Scientist: A histidine sits in a loop on this target, with a leucine beside it and aspartates nearby. The protein is a DUF3558 domain-containing protein from Streptomyces, possibly just one domain of it, and the binder is a nanobody.

The target sequence: MPDSATVLNEDQVKSALPDPGAMGGLEAVSAYVNTADGHLDCPSVQECKGKWFGSAKYALSGATHYANFEITTYSSAQDARDGMKREAGSNPALSKPTFGNESRAYTMSGGGLQGEYVTMRVGTVVATTFVEGGASEPMLTQGARMFAERITQIEAGHKATATLPQY

The starting design: DVQLQASGGGSVQAGGSLRLSCVASQNILGGYDAGWYRQVPGSQRERVALIRGAKIYYAGSVEGRFTISRDNAKNSIYLQMNNLKPEDSAVYYCRADIDGSYWGQGTQVTVSS

Predicted starting complex, target first:
């Protein structure tokens, strides 16, 4: 997979996040994009170097648990590599396919929740697909693949059109 | 529009404890991203704690002393503050990100030496 140097702006982050159409009509519970300030695990923006943070959350199985898509933009692939390490941390690994240029799959528990996560780098961005509170598959794998494709499309200067597979 | 109401501040001696609450006006089941910030006059507002699903982050100056938590059934987030120090004195604000960023009006915490 080619490594992109394209830096995403706010509107491109909004477009990369899966919309309800991409999610097969699943119920959205939240979606937003903001400056990365205050959303990352670091003391300051100067240390994390994240620019934009985006999030979209979708209810699964009648709102029994949730699929989540997060994206953080950076000014370079190196900053994104560093950001990916921070997001993934040292959490227990899961065996999953590789998504994007590089990815880590892991489990995490906190705040009364537990879940399965795929954090990936696609060029200059770090994106995490995760499911908390219930069964993670097939949404985790299908969601991560779709999210990587949407980001790749945006970085190539195209409209993000990737969607979840139909049954 | 989401409205956030922060409460639980007050005056306490150094070494004491306080618990801050932030109640959202709308159903927030499913875990919105939320946090606590603080500000002293003349300084920038600083992040104290963040909760994003299962991910929890703390400022280094409060780690081990403060605990953020969430009760989705009550549309609330909390900040348990233990072993308070005079430098923790500030106005504390809660923040939530849903379809934009929303801020509570703040609650004063004052820690006497």
């Amino acid at each position: 997979m080619p490594d992109s140097a394209t830096v995403l702006n706010e509107d491109q982050v909004k477009s990369a996040l899966p919309d309800p159409g991409a999610m097969g009509g699943l119920e959205a519970v939240s979606a937003y994009v903001n400056t990365a300030d205050g959303h990352l695990d670091c003391p300051s923006v100067q240390e994390c170097k994240g620019k934009w943070f985006g999030s979209a959350k979708y209810a699964l199985s009648g709102a029994t648990h949730y699929a989540n898509f997060e994206i953080t933009t950076y000014s370079s692939a190196q900053d994104a590599r560093d950001g990916m390490k921070r997001e993934a941390g040292s959490n227990p690994a899961l065996s999953k396919p590789t998504f994007g240029n590089e990815s880590r799959a892991y489990t995490m528990s906190g705040g009364g929740l537990q879940g399965e996560y795929v954090t990936m780098r696609v060029g200059t961005v770090v994106a995490t697909t995760f499911v908390e509170g219930g069964a993670s598959e097939p949404m985790l794998t299908q969601g991560a693949r779709m999210f990587a494709e949407r980001i790749t499309q945006i970085e190539a200067g195209h409209k993000a059109t990737a969607t979840l597979p139909q049954y | 529009d989401v409205q956030l109401q922060a409460s639980g501040g007050g005056s306490v001696q150094a070494g004491g404890s306080l618990r801050l609450s932030c109640v959202a006006s709308q159903n927030i089941l499913g875990g919105y991203d939320a946090g606590w910030y603080r500000q002293v006059p003349g300084s920038q507002r600083e992040r104290v704690a963040l909760i994003r699903g299962a991910k929890i982050y703390y400022a280094g100056s409060v780690e081990g002393r403060f605990t953020i938590s969430r009760d989705n059934a009550k549309n609330s987030i909390y900040l348990q503050m233990n072993n308070l120090k005079p430098e923790d004195s500030a106005v504390y604000y809660c923040r939530a990100d849903i379809d934009g960023s929303y801020w509570g009006q703040g609650t004063q915490v004052t820690v006497s030496s």

Colleague: Everything we say about structures and binding comes from computational predictions, not measurements. Numbering runs sequentially along each chain, and swaps are always in the binder. Each mutant is built from the incumbent, the best design so far, and compared with it.

Scientist: Take asparagine in place of Asp33 in CDR1, with glutamate in place of Tyr57 in CDR2. Stronger binder, weaker binder, or no change?

Colleague: Asp33 hydrogen-bonds to target Tyr32 but lies near the like-charged target Glu70, while Tyr57 rests against target Leu40 and Asp41. The prediction is no change. Asn33 now meets target Leu40, and Glu57 has no lasting contact. Relief from charge repulsion may offset the lost interactions.

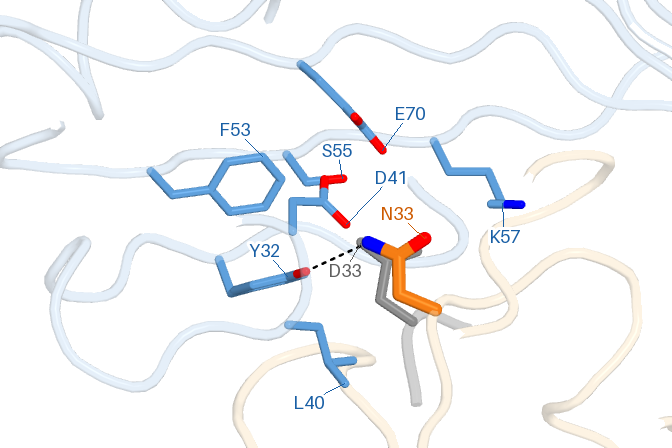
Asparagine (orange) in place of Asp33 (gray), with target residues in blue, including Tyr32, Leu40 and Glu70. Dashes in these pictures mark polar contacts in a single prediction; the text follows the consensus of the predictions, so the two can differ.

Scientist: Is threonine in place of Asp99 worth pursuing for binding?

Colleague: That CDR3 aspartate only grazes target Ala31 and Tyr32. Predicted binding is unchanged, so the starting design stays. Threonine is just as peripheral, which probably explains why losing the charge matters little.

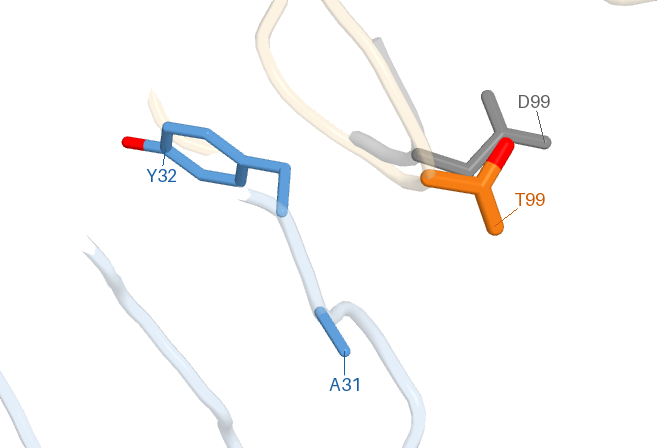
Threonine in place of Asp99, beside target Ala31 and Tyr32.

Scientist: Would binding differ with phenylalanine in place of Gly53, threonine in place of Asp97 and leucine in place of Asp99?

Colleague: Gly53, in CDR2, brushes target Gly110, Leu113 and Glu132. In CDR3, Asp97 lies against target Tyr32, which Asp99 skims. This mutant is predicted to bind far more weakly, and it has no reliable pose. A bulky ring may not fit where glycine sits, but the Asp97 swap could also contribute.

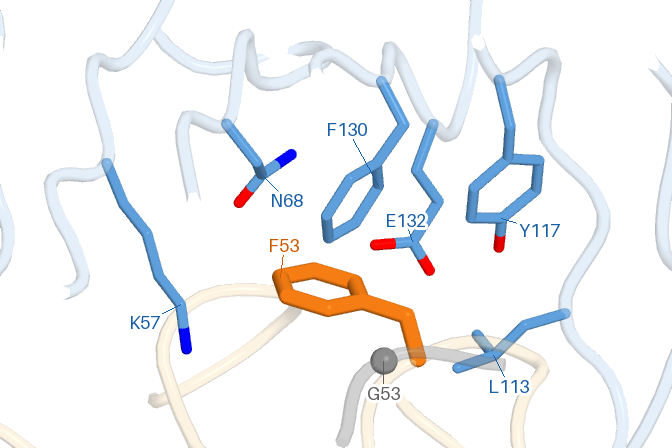
Phenylalanine in place of Gly53, with target residues including Leu113, Tyr117, Phe130 and Glu132.

Scientist: How would you sort leucine in place of both Ile51 and Tyr57: stronger, weaker or unchanged?

Colleague: Within CDR2, Ile51 hardly reaches target Gly111, and Tyr57 covers target Leu40 and Asp41. The pair is predicted stronger and becomes the incumbent. Leu51 stays marginal, while Leu57 keeps both contacts and adds target His39, the loop histidine. Binder Ala54 also gains contact with target Met108 and a backbone hydrogen bond to target Tyr117. A branched side chain may fit the loop better than a flat ring, though this mutant alone cannot separate the swaps.

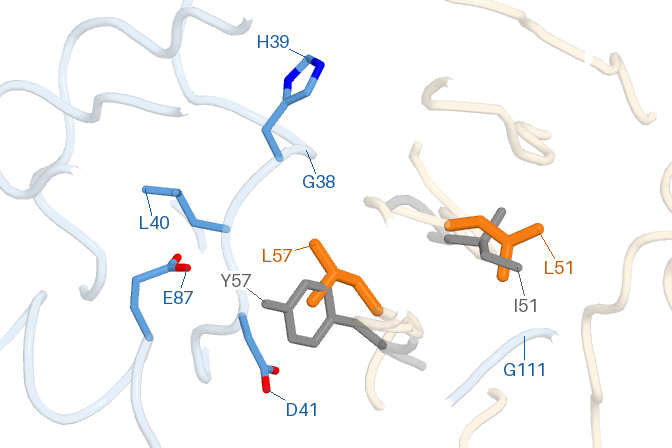
Leucine in place of both Tyr57 and Ile51, with target His39, Leu40, Asp41 and Gly111.

Scientist: Is glycine in place of both Asp33 and Ser101 worth taking further?

Colleague: In this incumbent, Asp33 both leans on and hydrogen-bonds to target Tyr32, and Ser101 in CDR3 just reaches target Asn34. No, predicted binding is far worse. Neither glycine holds a contact, the pose shifts, and binder Leu50 comes off target His39. Removing side chains while adding flexibility plausibly unseats the binder.

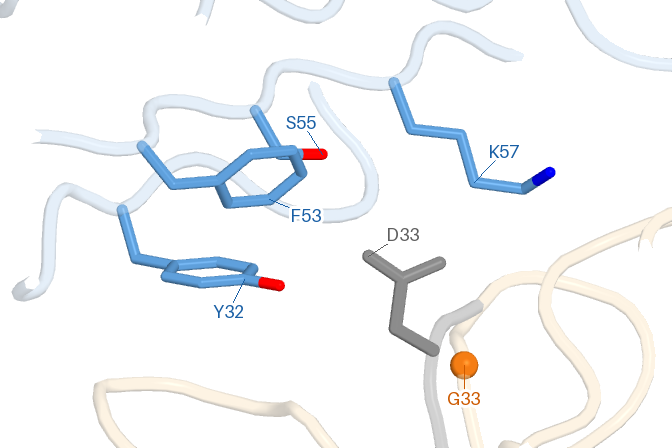
Glycine in place of Asp33, with target Tyr32, Phe53, Ser55 and Lys57.

Scientist: Would glutamine in place of Arg52 make any difference?

Colleague: This CDR2 arginine forms salt bridges with target Glu70 and Glu87, lies against target Phe53, and hydrogen-bonds to the backbone of target His39. Yes, modelled binding is weaker. Glutamine still bonds to the histidine but loses the rest. Its lack of charge is a likely cause, even though binder Lys55 picks up a bridge to target Glu70.

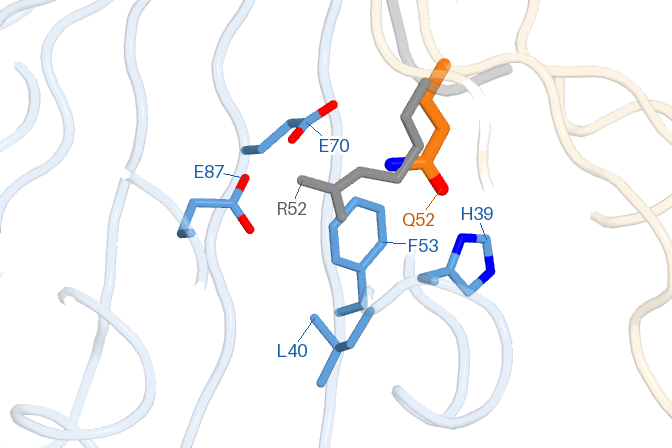
Glutamine in place of Arg52, with target His39, Phe53, Glu70 and Glu87.

Scientist: Which bin does proline in place of Gly30 fall into: stronger, weaker or no change?

Colleague: Gly30, in CDR1, makes only glancing contact with target Tyr66. No change is predicted. Proline has no steady partner, suggesting this spot contributes little. The bond from binder Ala54 to target Tyr117 also disappears, so it seems dispensable.

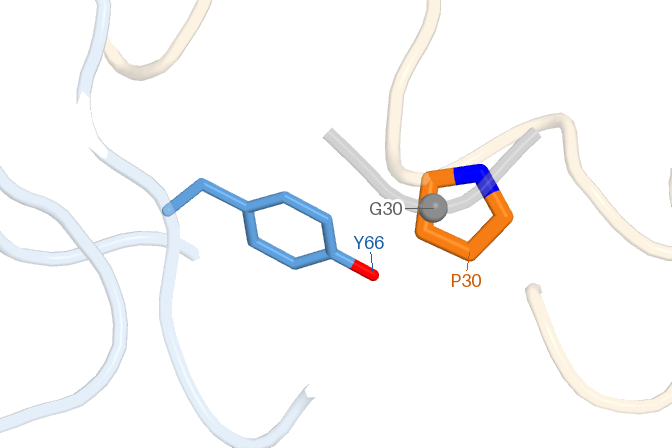
Proline in place of Gly30, near target Tyr66.

Scientist: Does histidine in place of Leu50 merit pursuing?

Colleague: Leu50, in CDR2, sits against target His39. No, the mutant is expected to bind worse. The new histidine scarcely meets the target's, so a flat, polar ring appears a poor substitute for leucine's nonpolar packing.

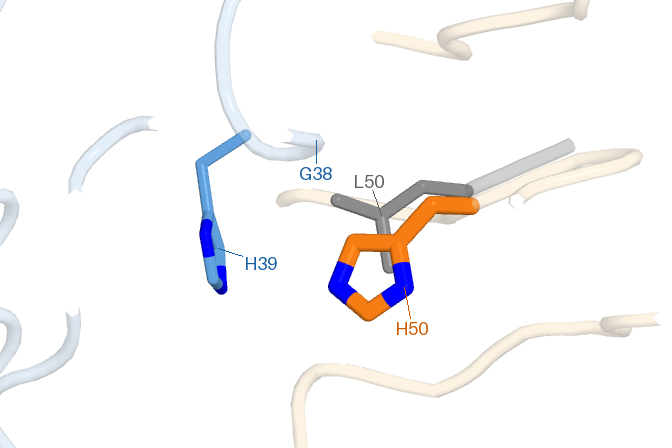
Histidine in place of Leu50, beside target Gly38 and His39.

Scientist: Would phenylalanine in place of Leu57, with glutamate in place of Asp97, alter binding?

Colleague: Leu57 spans target His39, Leu40 and Asp41, and Asp97 rests on target Tyr32. Yes, predicted binding weakens. Glu97 keeps the tyrosine and reaches the histidine, but Phe57 loses its hold on that histidine. That loss may outweigh new hydrogen bonds elsewhere, though either swap could be responsible.

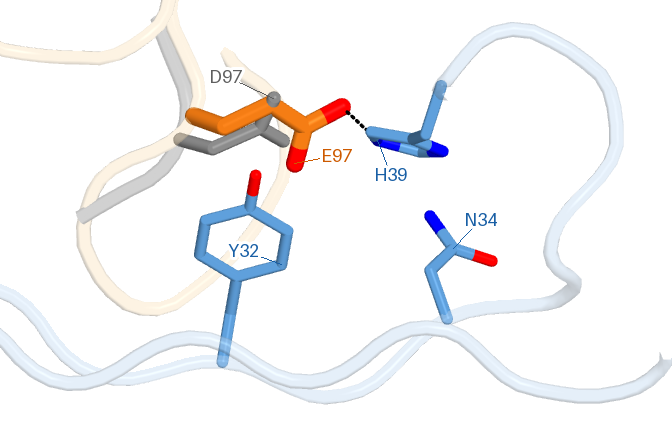
Glutamate in place of Asp97, with target Tyr32, Asn34 and His39.

Scientist: Sort this one: methionine in place of Arg52, glycine in place of Ile56 and serine in place of Ile98.

Colleague: Arg52 bridges the target glutamates, and Ile56 in CDR2 contacts target Gly110. Ile98 in CDR3 touches target Ser30 and pairs backbone to backbone with target Ala31. The prediction is a far weaker binder, with no dependable pose to inspect. Losing the arginine's charge probably hurts, and trimming both isoleucines may add to it.

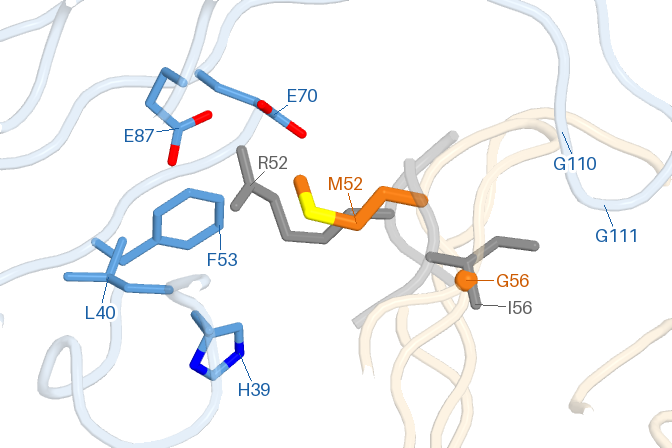
Methionine in place of Arg52 and glycine in place of Ile56, laid onto the incumbent's pose, with target Glu70, Glu87 and Gly110.

Scientist: Is tyrosine in place of Leu57 worth pursuing?

Colleague: That restores the starting residue where leucine touches target His39, Leu40 and Asp41, while keeping binder Leu51. No, it is predicted to bind worse. Tyrosine misses the histidine, as phenylalanine does. This isolates position 57 and supports crediting its leucine for the earlier gain.

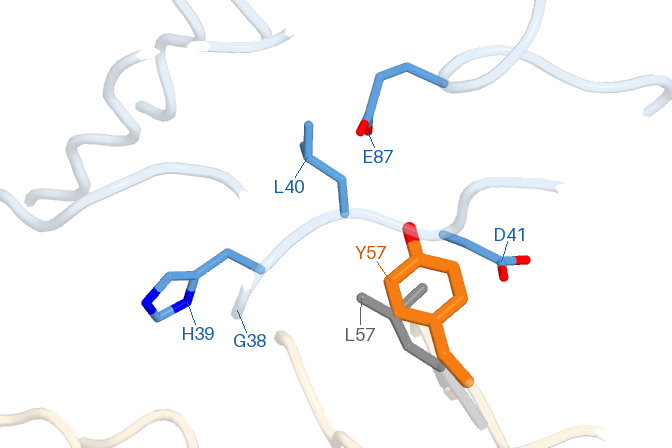
Tyrosine in place of Leu57, with target His39, Leu40 and Asp41.

Scientist: Would serine in place of Arg52 bind any differently from the incumbent?

Colleague: The arginine reaches target His39, Phe53, Glu70 and Glu87. Yes, far more weakly in the predictions. Serine manages only a faint touch on target Glu70. It lacks charge, like glutamine, and is probably also too short to bond to the histidine.

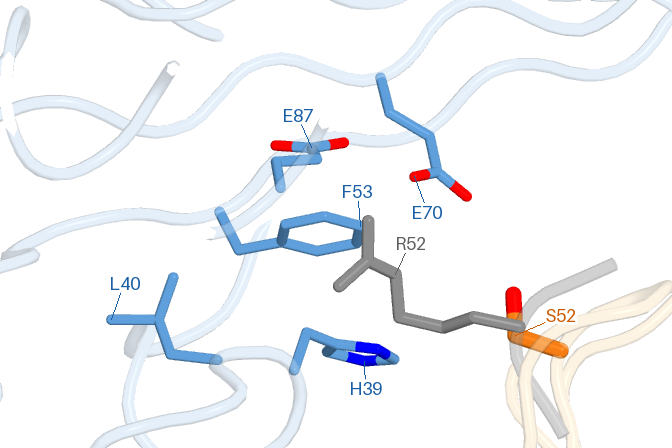
Serine in place of Arg52, with target His39, Phe53, Glu70 and Glu87.

Scientist: Take serine in place of Gly31, asparagine in place of binder Tyr32 and tyrosine in place of Ile56. Stronger, weaker or the same?

Colleague: In CDR1, Gly31 skims target Lys57 and Leu113, and binder Tyr32 lies on target Ser30. Ile56 meets target Gly110. Computed binding is far weaker. Ser31 gains a backbone hydrogen bond to target Lys57, and Tyr56 bonds to the backbone of target Gly111. However, Asn32 makes little contact, and binder Leu57 leaves target His39 and Leu40. The new bonds apparently cannot repay the lost packing.

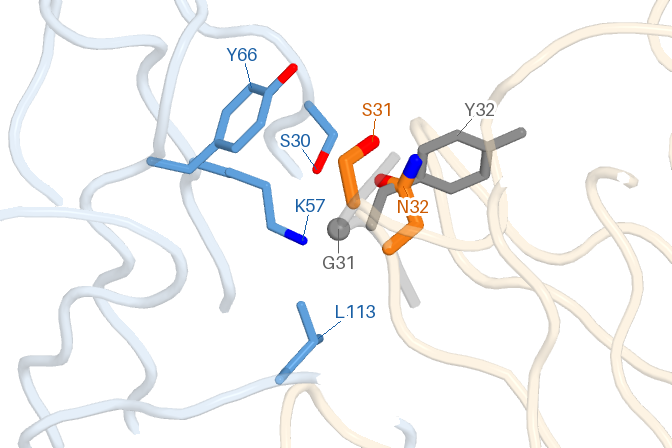
Serine in place of Gly31 and asparagine in place of binder Tyr32, with target Ser30, Lys57, Tyr66 and Leu113.

Scientist: Is there value in phenylalanine in place of Leu50, asparagine in place of Asp97 and leucine in place of Gly100?

Colleague: Leu50 contacts target His39, and Asp97 contacts target Tyr32, which Gly100 in CDR3 only brushes. No, predicted binding is far worse. Asn97 adds hydrogen bonds to that tyrosine, but Phe50 and Leu100 find no stable partners, and binder Ile98 loses its backbone pairing with target Ala31. Those lost contacts probably matter, though no swap can be singled out.

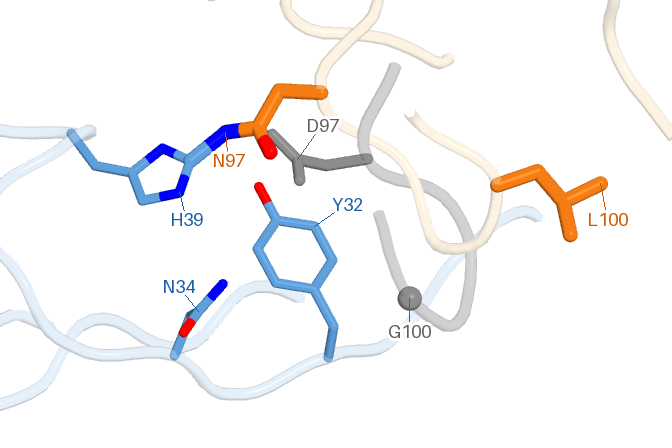
Asparagine in place of Asp97 and leucine in place of Gly100, with target Tyr32, Asn34 and His39.

Scientist: Would binding change with phenylalanine in place of both Leu50 and Leu57, plus leucine in place of Ile56?

Colleague: Both existing leucines touch target His39, and Ile56 touches target Gly110. Yes, it is predicted to weaken. Phe50 and Leu56 make only light contact, and Phe57 retains just target Asp41. This again suggests that rings fit the histidine loop less well than leucines.

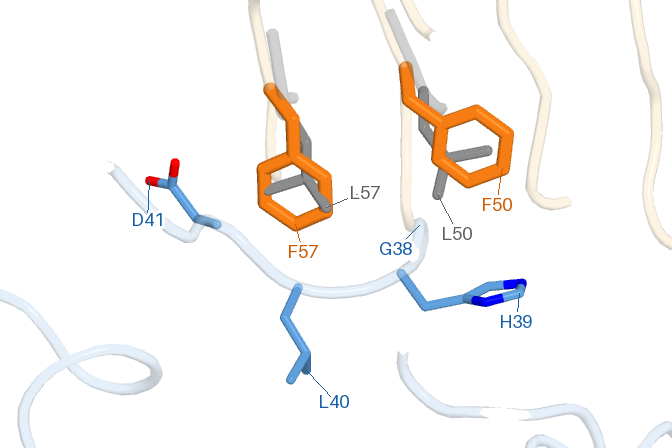
Phenylalanine in place of both Leu57 and Leu50, with target Gly38, His39, Leu40 and Asp41.

Scientist: Which bin takes leucine in place of Gly31, arginine in place of Lys55 and lysine in place of Ile98?

Colleague: Gly31 has little contact. Lys55, in CDR2, forms a salt bridge with target Glu87, bonds to its backbone and lies on target Met108. Ile98 engages target Ser30 and Ala31. This is a stronger predicted binder and the new incumbent. Leu31 nestles against target Val29 and Tyr66, its backbone bonding to target Lys57. Arg55 keeps lysine's contacts and adds a hydrogen bond to target Tyr106, while Lys98 preserves the backbone pairing. Extra nonpolar contact and arginine's broader bonding reach may both help, but the credit belongs to the set.

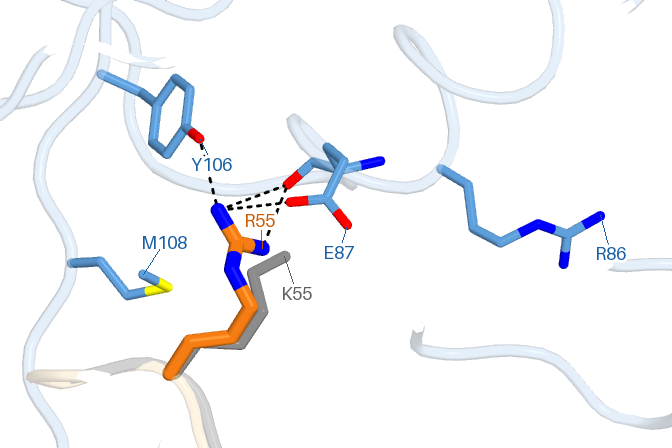
Arginine in place of Lys55, with target Arg86, Glu87, Tyr106 and Met108.

Scientist: Is asparagine in place of Ile28 worth pursuing?

Colleague: Ile28, in CDR1, has no persistent contact with the target. Yes, the mutant is predicted to bind better and becomes the incumbent. Asn28 has no such contact either, so the interface does not explain the gain.

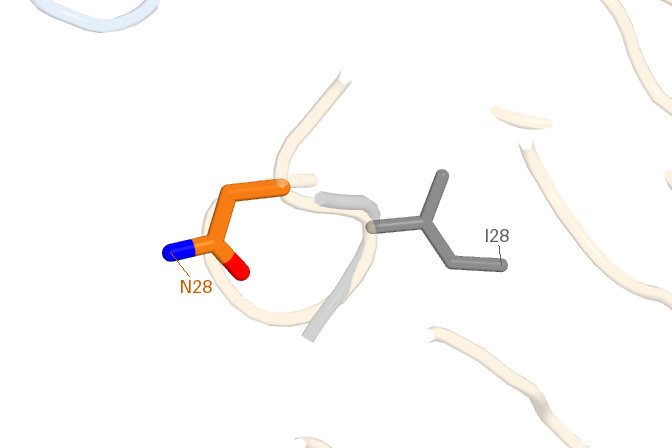
Asparagine in place of Ile28, with no target residue close enough to show.

Scientist: Would tyrosine in place of Leu57, with valine in place of Lys98, bind any differently?

Colleague: Leu57 still spans target His39, Leu40 and Asp41, and Lys98 pairs with the backbone of target Ala31. Yes, more weakly by prediction. Valine keeps that pairing, while tyrosine again misses the histidine. Given its earlier result alone, tyrosine is the likelier cause.

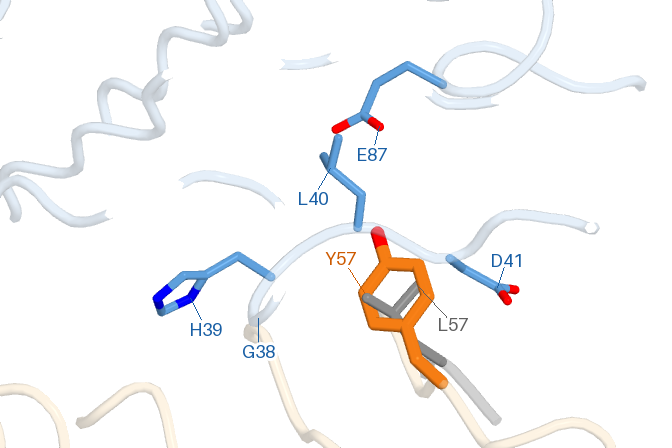
Tyrosine in place of Leu57, with target His39, Leu40 and Asp41.

Scientist: Which design comes out best overall?

Colleague: The one carrying Asn28, Leu31, Leu51, Arg55, Leu57 and Lys98. It is predicted to bind far better than the start, with a confidently modelled interface.

Its sequence: DVQLQASGGGSVQAGGSLRLSCVASQNNLGLYDAGWYRQVPGSQRERVALLRGARILYAGSVEGRFTISRDNAKNSIYLQMNNLKPEDSAVYYCRADKDGSYWGQGTQVTVSS

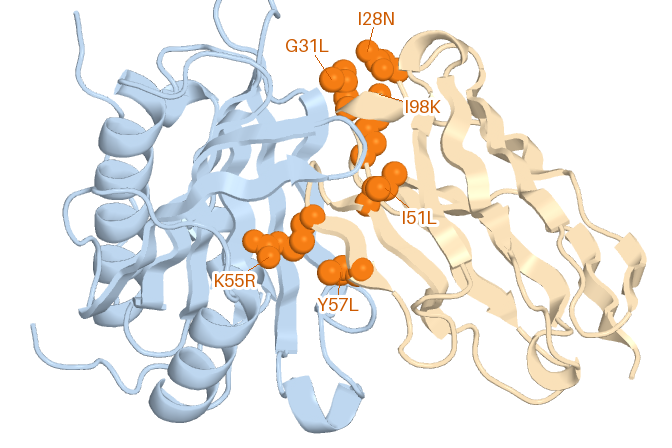
The whole final complex, with the target pale blue, the binder pale orange and side chains that differ from the start as orange spheres.

Scientist: So what does this target want from a binder?

Colleague: The predictions favor a long, positive side chain at binder position 52, where arginine bridges target Glu70 and Glu87, and leucines at 50 and 57 against target His39. As a group, they also favor binder Leu31 against target Val29 and Tyr66, binder Arg55 beside target Glu87 and Tyr106, and binder Lys98, whose backbone pairs with target Ala31. The best design keeps its own Asp33 and Asp97 against target Tyr32, and its Asn28 helps for no evident reason.

They disfavor neutral replacements for binder Arg52 and rings in place of the leucines at 50 and 57. On the less certain evidence of combined swaps, avoid bulk at binder position 53, glycines at 33 and 101, and trading established packing for extra hydrogen bonds.